# Side-chain changes in a minibinder for a MIP18 family-like domain

The target was a MIP18 family-like domain-containing protein.

Target sequence: MAELKEKILEALKRVEDPELRLNVVDLGLIYGLVVSSGKVKIAMTATTPFCPYLPQLIKDVEKEAGQVSGVKDVTVEVVWAPPWSPAKLSAEAKAQLGIL

Starting binder sequence: GRREMARLKAEFQQAYDEAMMQGVTKRTFRRVVRQVEKILEAAKDHKDAALFRRNLARLKRYENSSEKERRAEVRKIHIVMTYFADKVIADN

Backbone model:
Amino acid sequence: MAELKEKILEALKRVEDPELRLNVVDLGLIYGLVVSSGKVKIAMTATTPFCPYLPQLIKDVEKEAGQVSGVKDVTVEVVWAPPWSPAKLSAEAKAQLGIL
Amino acid sequence: GRREMARLKAEFQQAYDEAMMQGVTKRTFRRVVRQVEKILEAAKDHKDAALFRRNLARLKRYENSSEKERRAEVRKIHIVMTYFADKVIADN
């Protein structure tokens, strides 16, 4: 279970916001990841509710998580609480944005 | 101090939200730029201000770019300046 969760998170690093050119994990958009019997539930958010790429990001998250061996089913829930903030950024994302 | 920066952060957020909702036209872009300028002026003595002033200079170069390019840069500046405003609030 822990190994599968880690593989899913690694796979999600391939999903990028096309304007920011930063992946959803480094942006801190993945709020939760629960794996039980091959069923994966992902709670994710966006940097703003007005992001036009959110539907595509959801599809890409479902696709990448679903391609991981051992995953039978993927559900993505979009959540807005707590609101995303730059505090969620990884050190890598901060460096790429020029704030480190 | 903190209350002024919190107010400026809220005004900046409002300008950003309008740009995202209505499109990043030259008008909404200029409004975002104006709000960034207000934050930087209010925090001009902060130790990191010079770094973030460079981000404003970079943003301003995109005014006459395509809407797509303006949108990408406005999204980046939103993250960058929200980070700075939060840091200024925390440092006070």

All structures and binding effects described here were computed, and only experiments could confirm them.

## Arg71 to Tyr and Ile79 to Trp

The first mutant carried two changes in binder helix 4. Arg71 had formed a salt bridge with target Glu19, hydrogen-bonded to the Phe50 backbone and rested against Pro52, while Ile79 had sat against target Leu20, Trp84 and Pro86.

The pair ranked far worse than the starting design and was dropped. No reliable binding pose emerged, so the new contacts were unknown. Losing the salt bridge, crowding a hydrophobic patch with tryptophan, or both could have been responsible.

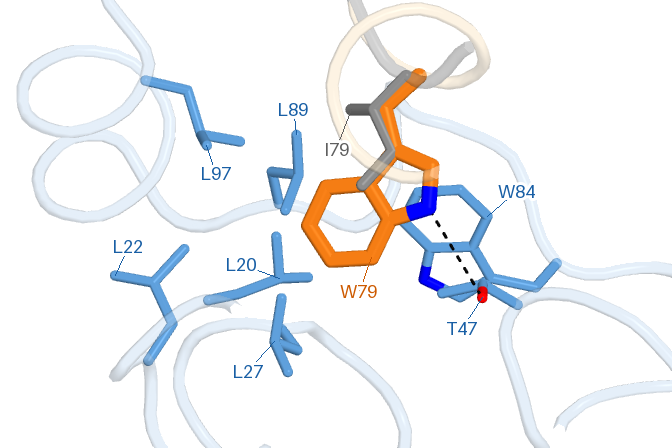
Ile79 to Trp, with the old side chain in gray, the new one in orange and target residues, including Leu20, Trp84 and Leu89, in blue. Dashes in these pictures mark polar contacts in a single prediction; some don't hold up in repeat predictions, and the text doesn't count them.

## Arg71 to His and Lys76 to Arg

Again in helix 4 of the starting design, Arg71, the partner of target Glu19, became histidine, and Lys76, which lay against target Leu20, became arginine.

Predicted affinity was higher, making this the best design so far. His71 lay against target Glu19 and hydrogen-bonded to it, Arg76 hydrogen-bonded to the backbone of target Leu97, and binder Arg75 gained contact with target Tyr53. Arginine's longer reach may have helped at position 76, but neither change could be credited alone. Both were carried forward.

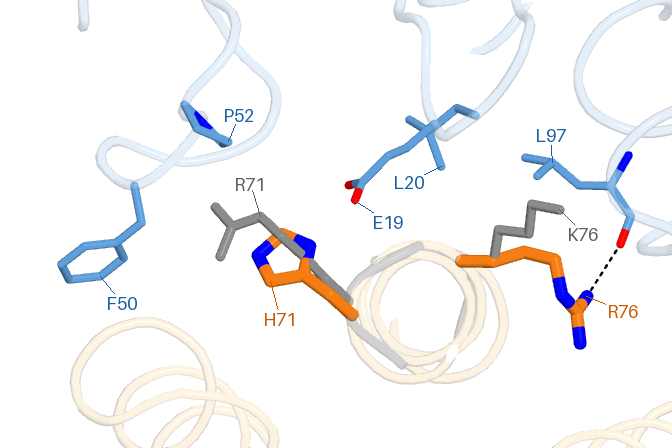
Arg71 to His and Lys76 to Arg, with target Glu19, Leu20, Phe50, Pro52 and Leu97.

## His71 to Asn

The binder's new His71, hydrogen-bonded to target Glu19, was next replaced with asparagine. This mutant was expected to be a weaker binder, so histidine stayed.

Asn71 only grazed Glu19, and binder Arg75 shifted its packing from target Leu20 to Glu19. Asparagine can also donate hydrogen bonds, but it was probably too short to make this one.

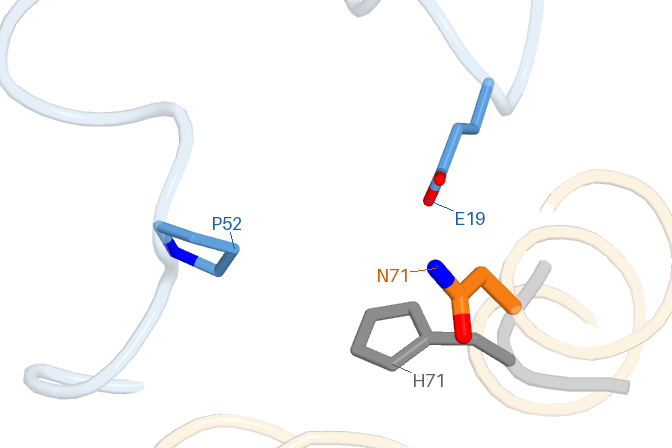
His71 to Asn, beside target Glu19 and Pro52.

## Phe52 to Tyr

Phe52 in binder helix 3 leaned on target Ile99, and tyrosine added a hydroxyl to its ring. The mutant ranked about level with the best design so far and was not kept.

Tyr52 made only glancing contact with target Ile99 and Leu100, suggesting that the exact fit of this ring mattered little.

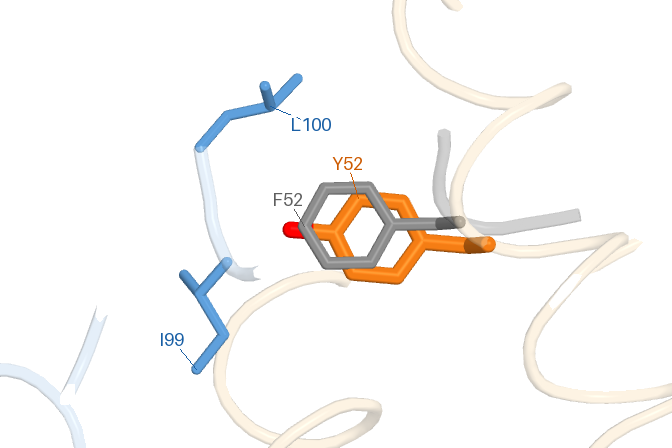
Phe52 to Tyr, near target Ile99 and Leu100.

## Met21 to Val

In binder helix 1, Met21, which lay against target Phe50, was shortened to valine. Predicted affinity was essentially unchanged, and methionine remained.

Val21 still reached Phe50, and binder Leu51 picked up a contact with target Ile99. A smaller hydrophobic side chain apparently served the aromatic ring about equally well.

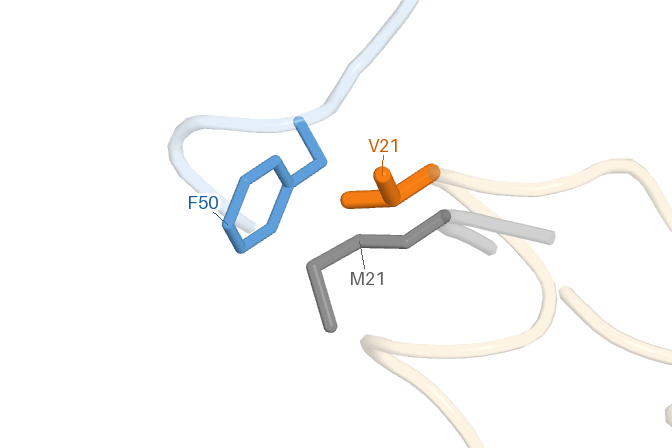
Met21 to Val, with target Phe50.

## Arg54 to Gly

Arg54 in binder helix 3 had no lasting contact with the target before it was cut back to glycine. The result was neither superior nor inferior by the score, and the change was set aside.

Gly54 did not engage the target either. Glycine often weakens helices, but no such cost showed in this ranking.

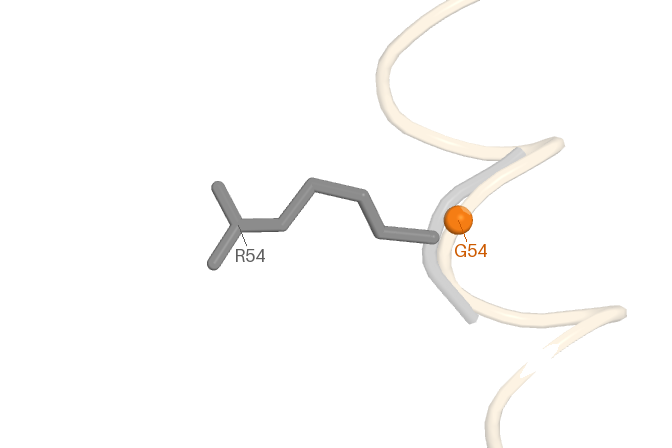
Arg54 to Gly, with no target residue near enough to draw.

## Thr28 to Glu

This change put a negative charge on binder helix 2, where Thr28 sat outside the interface. The ranking hardly moved, so threonine was retained.

Glu28 also stayed clear of the target, which probably explained the tolerance. The contact between binder Leu51 and target Ile99 appeared again, still without a benefit.

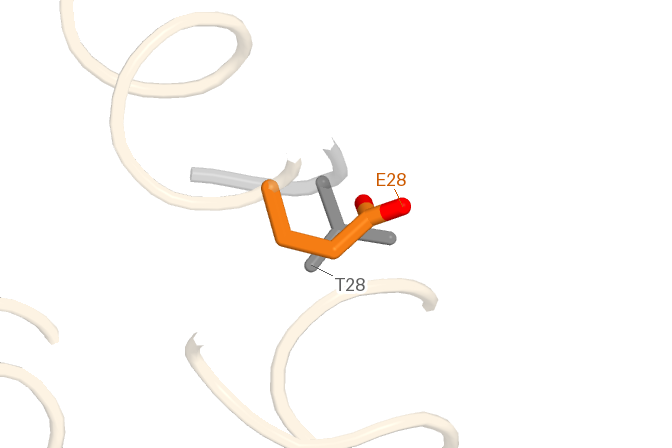
Thr28 to Glu, with no target residue within drawing range.

## Arg75 to Glu

Arg75 in binder helix 4 formed salt bridges with target Asp17 and Glu19 and lay against Leu20 and Tyr53. Glutamate reversed its charge.

The change was predicted to destabilize the complex severely and was rejected. The salt bridges were gone, and Glu75 placed its negative charge near that of target Glu19. The likely cause was that attraction to this acidic loop had turned into repulsion, with arginine's packing lost as well.

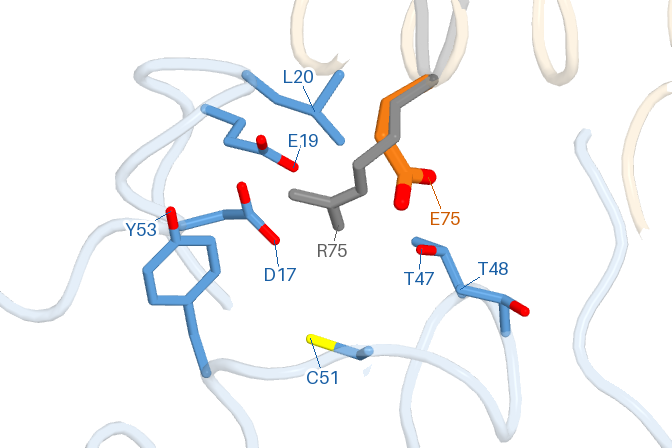
Arg75 to Glu, among target residues including Asp17, Glu19, Leu20 and Tyr53.

## Lys87 to Arg

Farther along binder helix 4, Lys87, which had no regular partner on the target, became arginine. Predicted affinity stayed about the same, and lysine was kept.

Arg87 preserved the charge and likewise found no partner, so its extra hydrogen-bonding capacity seemed to add nothing to the interface.

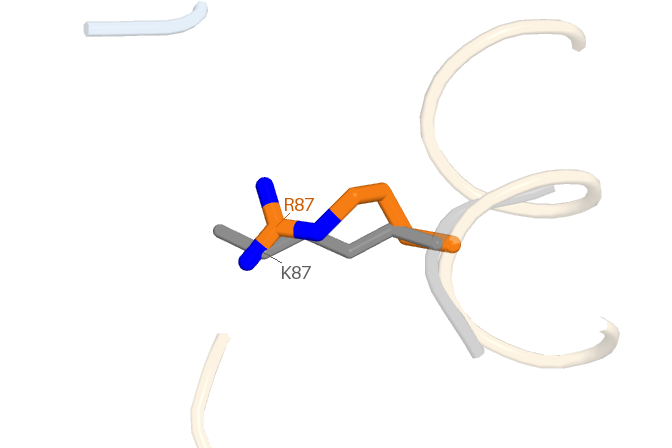
Lys87 to Arg, with no target residue close enough to appear.

## Ala10 to Arg

Ala10 in binder helix 1 lay off the binding surface and was exchanged for a much larger, charged arginine. The mutant was expected to bind about as well as the best design so far and was not adopted.

Arg10 made no persistent target contact. Added positive charge apparently offered little without an acidic partner in reach.

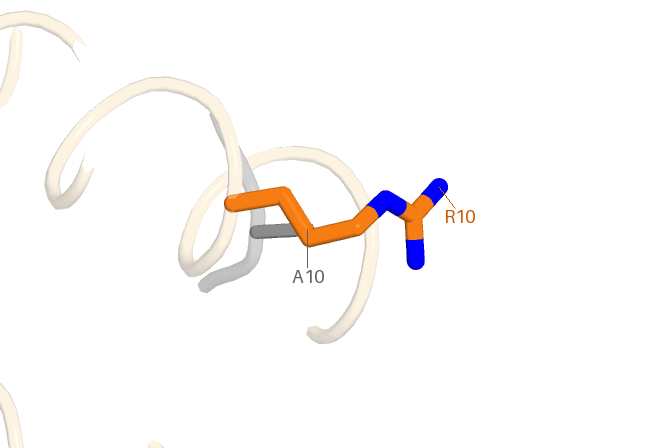
Ala10 to Arg, without any target residue near enough to show.

## Thr82 to Tyr

Thr82 in binder helix 4, which touched target Pro86, was enlarged to tyrosine. The two designs were comparable by the score, so threonine stayed.

Tyr82 kept the Pro86 contact, and binder Asn55 gained a hydrogen bond to the backbone of target Gly98. Aromatic rings often sit well against proline, but these contacts brought no clear net advantage.

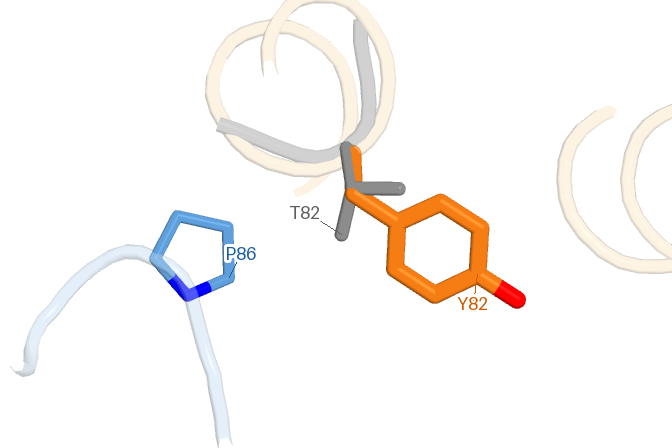
Thr82 to Tyr, next to target Pro86.

## Gly1 to Ser

Gly1, in the loop at the binder's N-terminus, had no sustained target contact and was changed to serine. This was predicted to leave the stability of the complex about the same, and it was not carried forward. Ser1 was similarly uninvolved, consistent with a chain end outside the interface.

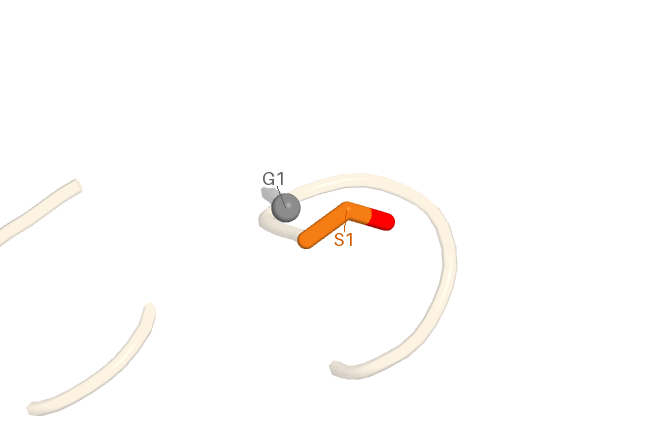
Gly1 to Ser, with no target residue close enough to include.

## Tyr16 to Phe

Tyr16 in binder helix 1 rested against target Thr48, and phenylalanine removed only its hydroxyl. The mutant ranked better and became the best design so far.

Phe16 still met Thr48, and binder Leu51 gained contact with target Ile99. That contact had also appeared in neutral mutants, so the contacts alone did not explain the gain. One possibility was that a plain ring avoided the cost of partly burying a polar group.

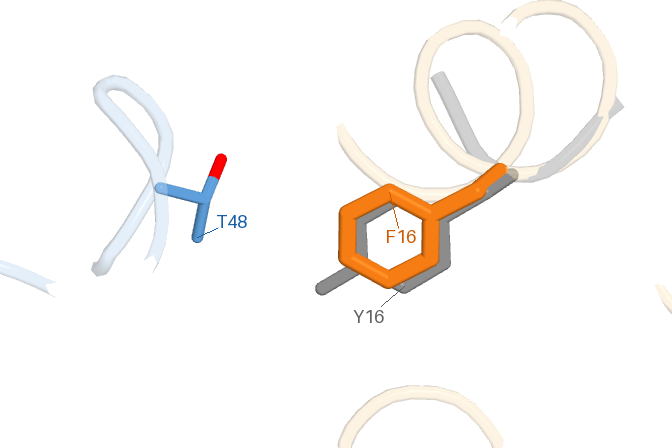
Tyr16 to Phe, beside target Thr48.

## Asn55 to His

With Phe16 in place, Asn55 in binder helix 3 was changed to histidine. In this design the asparagine had no consistent hold on the target.

The change was predicted to stabilize the complex and was carried forward. His55 lay against target Gly98 and hydrogen-bonded to its backbone, although binder Ile79 lost contact with target Pro86. Glycine leaves its backbone accessible, and the imidazole ring probably used that opening for both packing and hydrogen bonding. Asn55 had bonded to the same backbone in the neutral Thr82 to Tyr mutant, hinting that the packing mattered too.

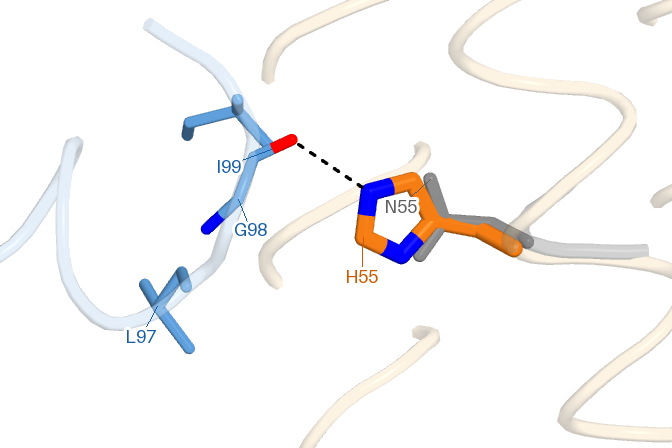
Asn55 to His, with target Leu97, Gly98 and Ile99.

## Leu51 to Tyr and Tyr83 to Val

These changes were made together on the His55 design. Leu51 in binder helix 3 had touched target Ile99, and Tyr83 in helix 4 had spanned target Pro86, Lys94 and Ile99.

The mutant was inferior by the score and was discarded. Tyr51 hydrogen-bonded to the backbone of target Gly98 and contacted Gly98 and Leu100 instead of Ile99. Val83 kept Pro86 and Ile99 but lost Lys94, and binder Phe52 also left Ile99. Elsewhere, binder Arg75 gained a hydrogen bond to target Thr47, and binder Ile79 regained Pro86. Thinner packing around Ile99 and Lys94 may have outweighed the new contacts, though the two changes could not be separated.

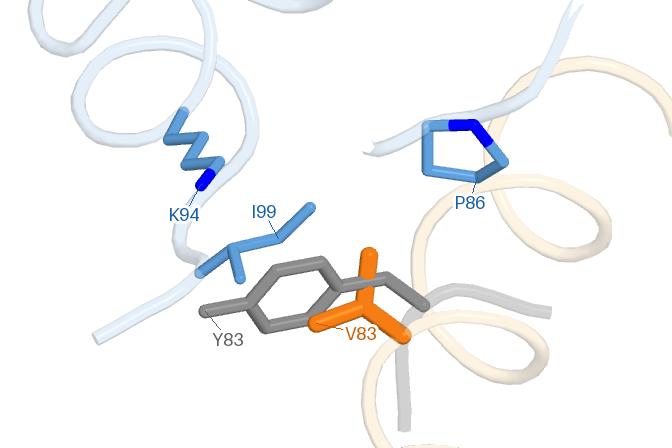
Tyr83 to Val, with target Pro86, Lys94 and Ile99.

## Leu51 to Lys and His71 to Ile

Binder Leu51, lying against target Ile99, became lysine. At the same time binder His71, which hydrogen-bonded to target Glu19 and touched Pro52, became isoleucine.

Predicted affinity was lower, and neither change was kept. Lys51 hydrogen-bonded to the backbones of target Ile99 and Leu100, binder Arg76 settled against target Leu97, and Ile71 merely brushed Glu19. Losing the Glu19 hydrogen bond was a plausible cause, as with His71 to Asn, but giving up leucine's hydrophobic contact may also have contributed.

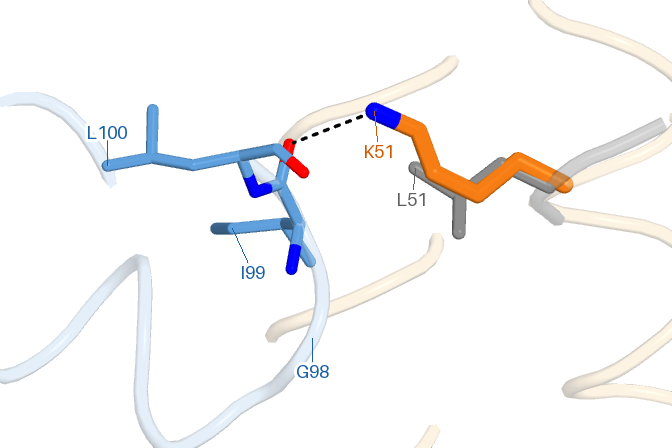
Leu51 to Lys, near target Gly98, Ile99 and Leu100.

## Lys68 to Met

Lys68 in binder helix 4 had only a marginal contact with target Glu19, and methionine removed its charge. The mutant ranked much like the best design so far, which stayed in place.

Met68 skimmed Glu19 just as lightly, suggesting that this lysine had contributed little to holding the acidic loop.

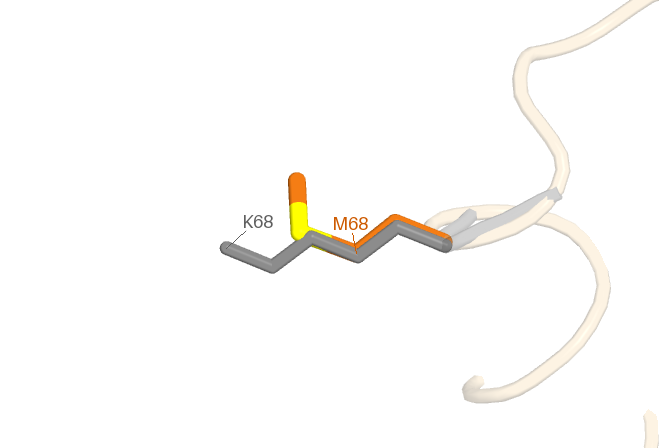
Lys68 to Met, with no target residue sufficiently close to be drawn.

## Asp17 to Glu and Ile79 to Val

The binder's own Asp17, in helix 1 against target Phe50, was lengthened to glutamate. Ile79, in helix 4 against target Leu20 and Trp84, was trimmed to valine.

Predicted affinity showed no real change, and the pair was not adopted. Both new residues kept the same partners. Each site probably tolerated a small change in size, although opposing effects could have cancelled.

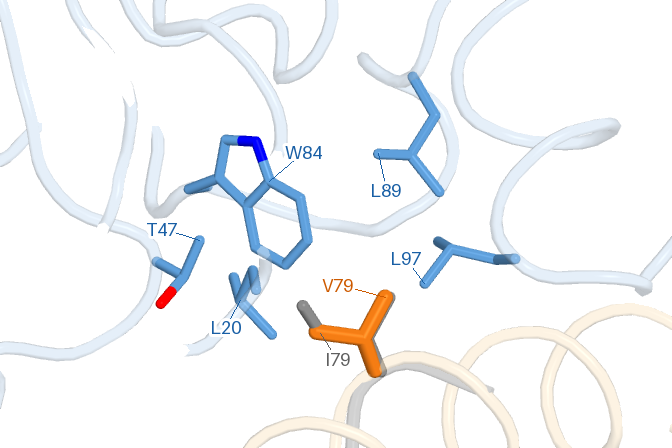
Ile79 to Val, among target residues including Leu20, Trp84 and Leu89.

## The resulting design and the target's preferences

The best design overall combined Tyr16 to Phe, Asn55 to His, Arg71 to His and Lys76 to Arg. It ranked far better than the starting design, and its interface was predicted with confidence.

Final binder sequence: GRREMARLKAEFQQAFDEAMMQGVTKRTFRRVVRQVEKILEAAKDHKDAALFRRHLARLKRYENSSEKERHAEVRRIHIVMTYFADKVIADN

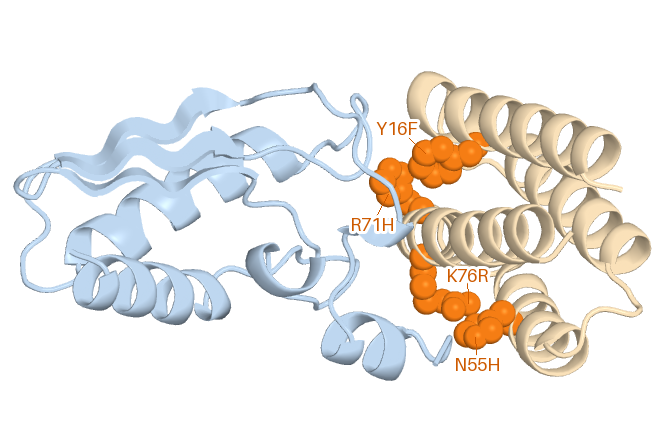
The whole final complex, with the target in pale blue, the binder in pale orange and the side chains that differ from the start as orange spheres.

At the target's acidic loop, the predictions favored arginine at binder position 75, paired with target Asp17 and Glu19, and histidine at 71, hydrogen-bonded to Glu19. Arginine at 76 was favored only as part of a pair with His71, and its bond to target Leu97 was not a steady feature of the final interface.

Elsewhere they favored mostly hydrophobic surfaces. Phenylalanine outranked tyrosine at binder position 16 against target Thr48, while binder Asp17, Met20 and Met21 met target Phe50. Binder Leu51, Phe52, Val80 and Tyr83 gathered around target Ile99, with histidine preferred over asparagine at 55 for the neighboring Gly98 backbone. A branched aliphatic side chain at 79 suited target Leu20 and Trp84.

The clearest things to avoid were a negative charge at binder position 75 and a short asparagine at 71. Paired changes also cast doubt on tyrosine or isoleucine at 71, tryptophan at 79, tyrosine or lysine at 51, and valine at 83. The predictions gave no advantage to changes whose side chains stayed away from the target.